# Editing a nanobody against a plant expansin

The target is a plant expansin from Russulales, possibly a single domain of it.

Target sequence: MADANKYTGYSRRHRGMARLSSSEMSSDALQKRFDNARFTFYDVSKGACGTTNVASDFVVALNSDQYGDGYPGPHCGETITITANGKTTTAVIEDECPGCPYAGLDLSRGLFDFFADESAGVIYGSWDFTNGN

Starting nanobody, numbered sequentially rather than by an antibody scheme: QVQLVESGGGLVQAGGSLRLSCAASGSISNIIAMGWYRQAPGKQRELVAAIENDGTTNYADSVKGRFTISRDNAKNTVYLQMNSLKPGDTAVYYCNLEQRGGRRPAFYWGQGTQVTVSS

Backbone model:
């Protein structure tokens, strides 16, 4: 109920604009980063995007507020850039996390292990759509 | 199943204080974290504060120095002490509990408690 938030993430994000123009990528592009995001891990398998993944794949389940509607959802297959614990890498959205809060991600174990030991259970960081979506 | 019951919300003048409580009951095991999120009208639900099972805390920048999260492990209860409240803190505050489950972490949310800060 409370997870059914109709407000999309960052209202000032301009969809699909060419990122070749530096002036158009100024302050608006900076608002696409999702800060203080909660990162957990889970056991991947066949996800909401219709792909089947294994633990070593760098994939995420996206919180339902940002995942959108459908199988596949609008962001399925998109690459995101994730930073936590002083490390940065990319991953692909391949699943939906209904329990995750807005901006939250549930990481494949291999992806989580890149950032932290699994005994941590949860870590916090930032992420954005690599292509500015 | 896990149930979360929030209490302590209400109307308070700017500069005032409130203490929120959230009691968890049911099939509780292997807690990863408990915490508080909030949602104001027209905004996305956002992290306010979280406390991990080992006591590590995380706060949103907007509340650091004003809010304190704590937990009573014996009661499976998390508290949010909110000091120096501002009108911008007006929101529904939701308690959250995450525990290690089978294939995925299990996430639980409370019903929410309204906090209204008047000028």

All structures and binding changes here are a computational model's predictions, not laboratory observations.

## I32V

The first mutant shortened the nanobody's I32, a CDR1 residue that rested against the target's G121 and V122. Predicted summary for I32V: a setback.

The model found no reliable placement for the mutant. Valine has one carbon fewer than isoleucine, but there were no dependable contacts to show why that mattered. The starting design remained the baseline.

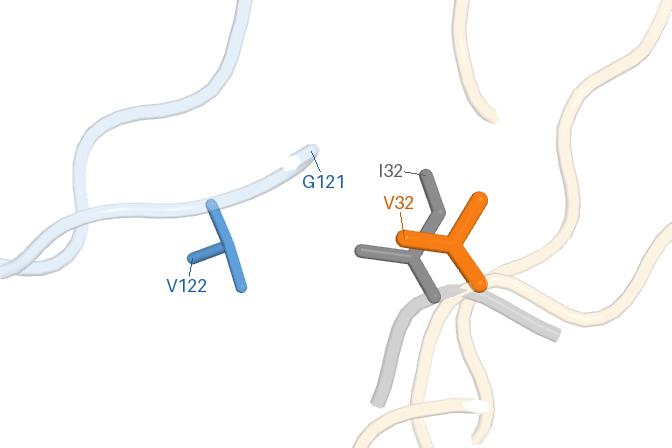
I32V near the target's G121 and V122, with the old side chain in gray, the new one in orange and target residues in blue. Each close-up shows one of several predicted models, with close polar atoms joined by dashes; the discussion ignores those that don't recur across predictions.

## P105T

P105, in CDR3, lay against T40 on a target strand. So, P105T versus the baseline: the mutant was predicted to bind far more weakly.

Its position on the target was uncertain. Proline restricts the backbone, and this version of the loop may have depended on that restraint. The baseline kept P105.

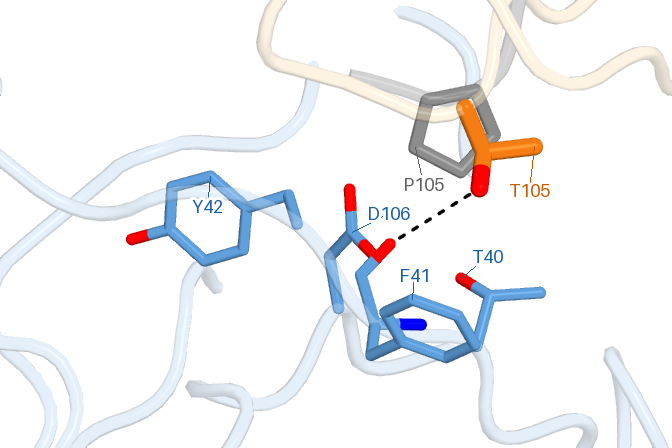
P105T with the target's T40, F41, Y42 and D106.

## P105M

Next, the same proline beside the target's T40 became a long, flexible methionine. P105M vs. the baseline: much weaker in the prediction.

Again, no trustworthy complex emerged. Two quite different replacements had fared alike, suggesting that losing proline was the problem in this background.

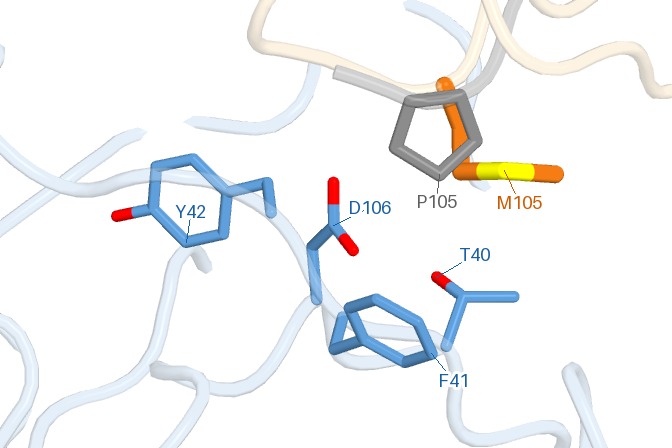
P105M with the target's T40, F41, Y42 and D106.

## N96D

N96, at the base of CDR3, had no consistent contact with the target. Aspartate kept its shape and added a negative charge. Predicted summary for N96D: a large setback.

The model could not settle on a binding mode, and the contacts offer no explanation. An indirect effect on the loop is possible. The edit was dropped.

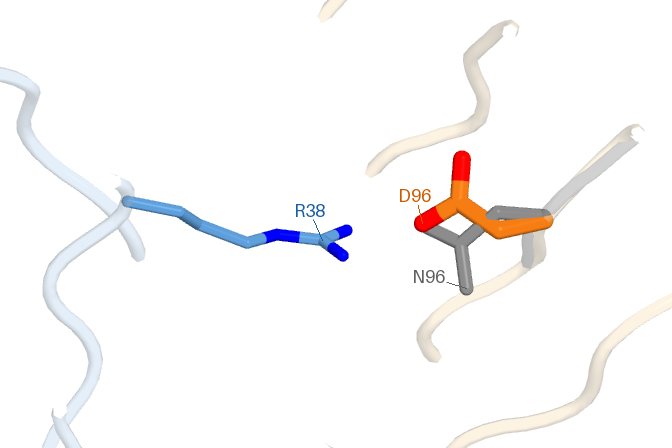
N96D near the target's R38, with the mutant laid onto the earlier design's pose.

## A50I

The small A50 in CDR2 touched Y124, a tyrosine on a target strand. So, A50I versus the baseline: far weaker binding was expected.

The mutant had no dependable pose. A larger, branched side chain may have crowded the tyrosine where a methyl group had fitted, and alanine stayed.

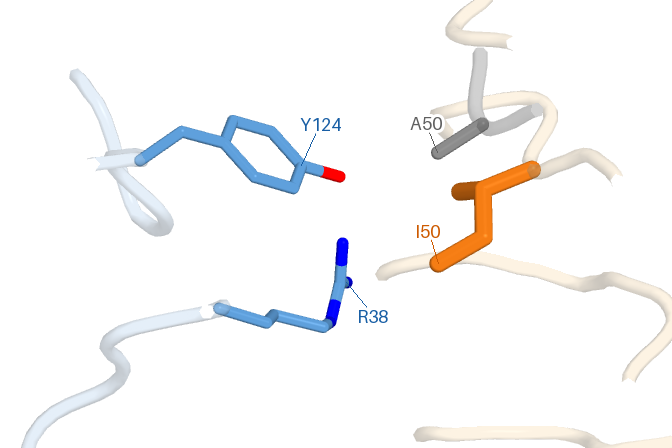
A50I with the target's R38 and Y124.

## N58L

N58, also in CDR2, leaned on the same target tyrosine, Y124. Leucine replaced its polar amide with a hydrocarbon of similar size. N58L vs. the baseline: predicted to be much weaker.

The placement was again uncertain. Although leucine often pairs well with aromatic rings, this spot may prefer asparagine's polarity or flat shape. N58 was retained.

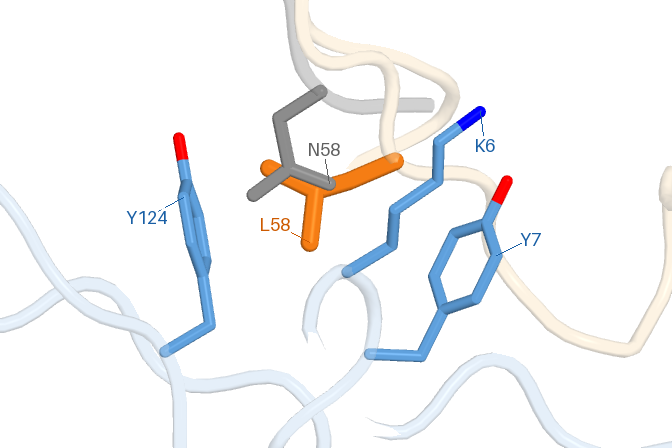
N58L with the target's K6, Y7 and Y124.

## F107Y

This edit added a hydroxyl to F107, a CDR3 residue lying against the target's G99 and C100. Predicted summary for F107Y: a neutral change.

Tyrosine preserved those contacts, reached the target's C97 and D106, and hydrogen-bonded to its T40 and D106. The new bonds may only have repaid the cost of pulling polar groups away from water. The baseline kept phenylalanine.

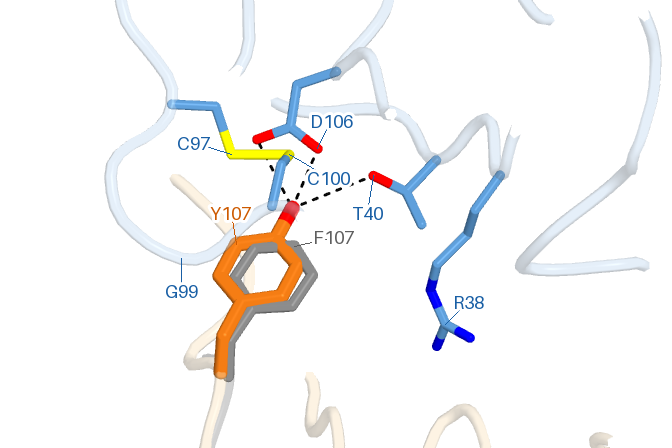
F107Y with the target's R38, T40, C97, G99, C100 and D106.

## E98D

E98 in CDR3 formed a salt bridge with R38 on a target strand. Aspartate carries the same charge on a shorter arm. So, E98D versus the baseline: the mutant was predicted to bind far more tightly.

D98 kept the bridge, and the nanobody's framework residue L47 gained contact with the target's N36. The shorter side chain may have let the partners sit closer, with less flexibility to lose on binding. This mutant became the baseline.

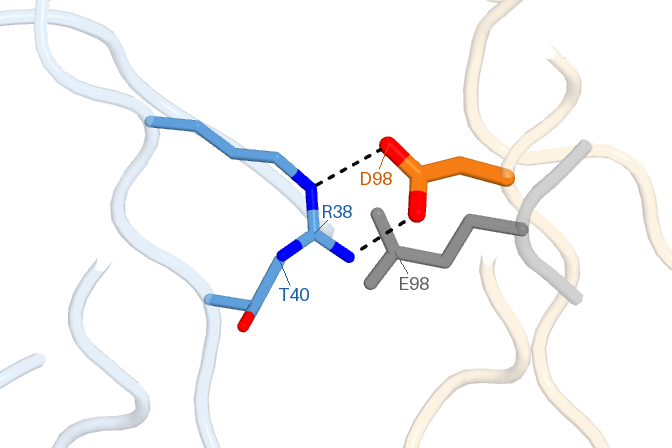
E98D with the target's R38 and T40.

## R100A

R100 in CDR3 rested on the target's F41 and hydrogen-bonded to its backbone. R100A vs. the new baseline: weaker in the prediction.

Alanine made no lasting target contact, and the nanobody's E52 lost touch with the target's V122. Removing most of a long, polar side chain may have unsettled the surrounding loop. The edit was not kept.

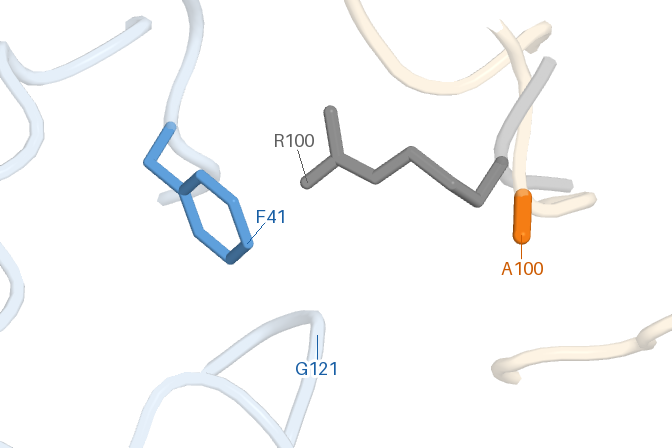
R100A with the target's F41 and G121.

## I32F

This mutant put an aromatic ring in place of I32, still lying against the target's G121 and V122. Predicted summary for I32F: a large setback.

The model gave no reliable complex, so the contacts cannot show what this background disliked about phenylalanine. Isoleucine stayed.

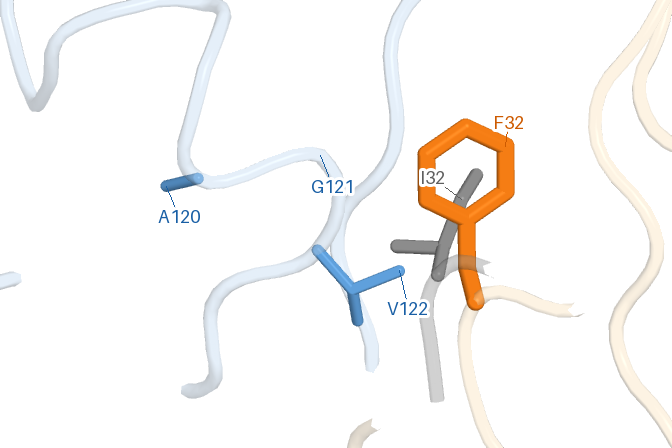
I32F with the target's A120, G121 and V122.

## R100Q

Here R100, the partner of the target's F41, became an uncharged but polar glutamine. So, R100Q versus the baseline: they were expected to bind about equally.

Like alanine, glutamine had no persistent target contact, so losing the F41 interaction cannot alone explain the alanine result. Length or polarity may matter more here than charge. The baseline kept R100.

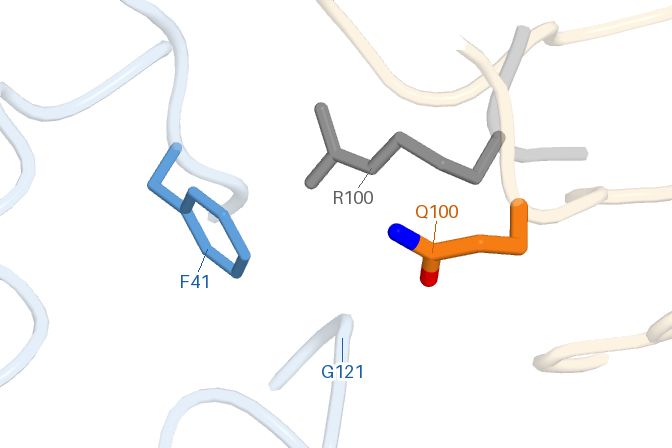
R100Q with the target's F41 and G121.

## N58W

N58, beside the target's Y124, was replaced with bulky tryptophan. N58W vs. the baseline: predicted to be much weaker.

No dependable pose emerged. Together with leucine's result, this suggests a preference for a compact polar residue over a hydrophobic one. Asparagine stayed.

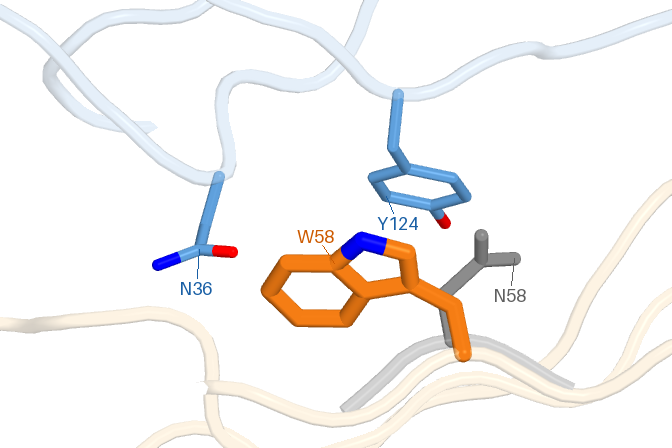
N58W near the target's N36 and Y124, with the mutant laid onto the earlier design's pose.

## P105T with D98 in place

P105, the contact for the target's T40, was changed to threonine again, now on the E98D baseline. Predicted summary for P105T: an improvement.

T105 still lay against T40. Elsewhere, the nanobody's R103 lost its close packing with the target's D43, and its R100 came near the target's like-charged R109. Neither shift explains a gain.

Only E98D separated this mutant from the earlier P105T. Perhaps D98 anchored the loop well enough that proline's restraint was no longer needed. T105 joined the baseline.

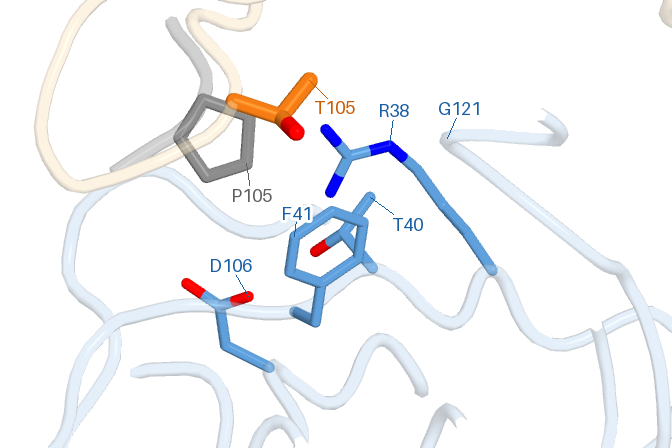
P105T with the target's R38, T40, F41, D106 and G121.

## I32V with D98 and T105 in place

I32, against the target's G121 and V122, was again shortened to valine. So, I32V versus the baseline: the mutant was predicted to bind more tightly.

V32 kept both contacts while the interface shifted around it. The nanobody's T105 gained a backbone hydrogen bond to the target's R38, and its E52 moved from the target's V122 to Y124. In CDR3, R103 traded a hydrogen bond to the target's D43 backbone for a salt bridge with that residue, while R104 lost its bridge to the target's D95.

The smaller side chain may have allowed the already edited CDR3 to settle better. V32 was carried forward.

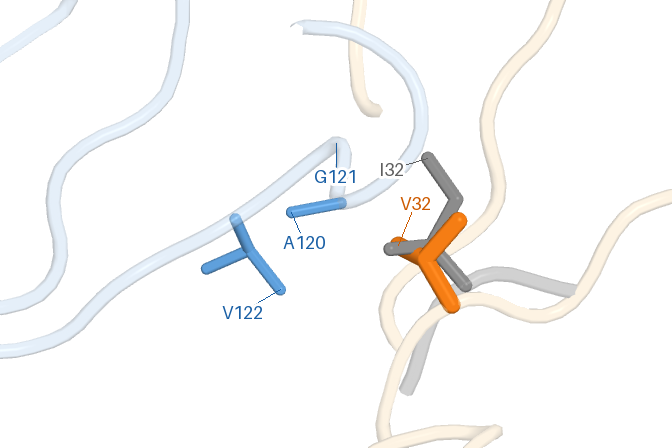
I32V with the target's A120, G121 and V122.

## E52S

E52 in CDR2 now touched the target's Y124, and serine removed both its reach and its charge. E52S vs. the baseline: about equivalent in the prediction.

S52 had no regular target contact, and the nanobody's T105 lost a hydrogen bond to the target's G121 backbone. Apparently neither interaction was essential. The baseline kept E52.

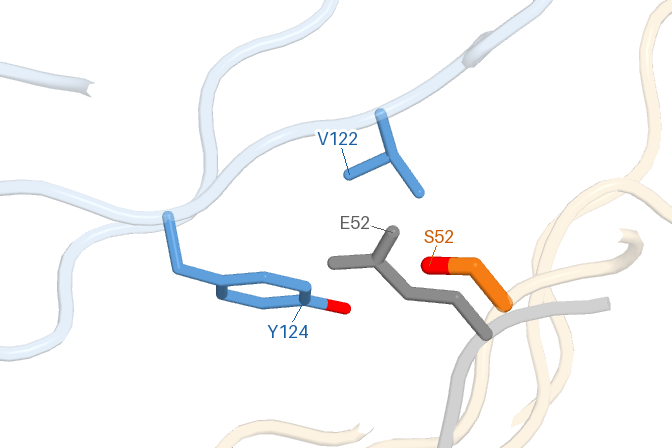
E52S with the target's V122 and Y124.

## V32Y

This edit placed tyrosine at V32, next to the target's G121 and V122. Predicted summary for V32Y: a neutral change.

Y32 held both contacts. The nanobody's D98 reached the target's V122, and its R104 regained the bridge to D95 on the target. Meanwhile, the nanobody's R100 left both the target's F41 and the potentially repulsive R109. These shifts may have balanced out. Since a ring was tolerated here, bulk alone is unlikely to explain I32F, though the backgrounds differed. V32 stayed.

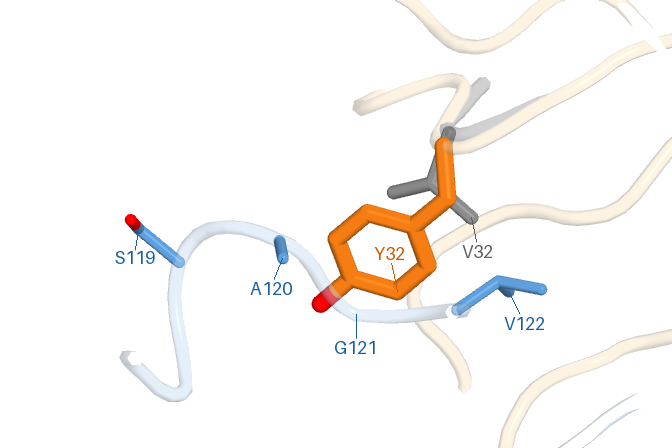
V32Y with the target's S119, A120, G121 and V122.

## The best design

The best design combined E98D, P105T and I32V. It had a confidently modelled interface and was predicted to bind far better than the starting nanobody.

Final sequence: QVQLVESGGGLVQAGGSLRLSCAASGSISNIVAMGWYRQAPGKQRELVAAIENDGTTNYADSVKGRFTISRDNAKNTVYLQMNSLKPGDTAVYYCNLDQRGGRRTAFYWGQGTQVTVSS

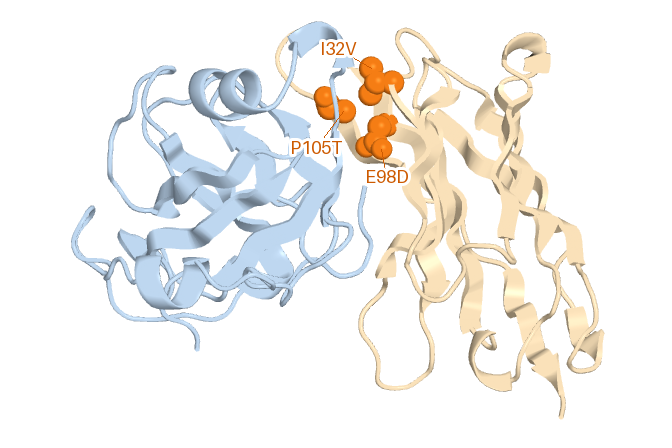
The whole final complex, with the target in pale blue, the nanobody in pale orange and the side chains that differ from the start as orange spheres.

## What this target wants

The predictions favor a short acid at nanobody position 98, paired with the target's R38. With that in place, they favor threonine at 105 against the target's T40, followed by valine at 32 against its G121 and V122. Both edits were setbacks in the starting design, so background matters.

Around the target's Y124, the predictions favor the nanobody's small A50 and polar N58, while position 52 also accepts serine. Position 100 appears to suit a longer polar side chain, and 107 accepts phenylalanine or tyrosine.

Other modelled contacts were never tested by editing. The nanobody's Y37 and W109 meet the target's P101, Q44 meets its Y102, and L47 meets its N36 and Y124. The nanobody's R103 and R104 pair with the target's D43 and D106.

In the backgrounds tried, the predictions argue against isoleucine at nanobody position 50, leucine or tryptophan at 58, aspartate at 96, alanine at 100, methionine at 105 and phenylalanine at 32.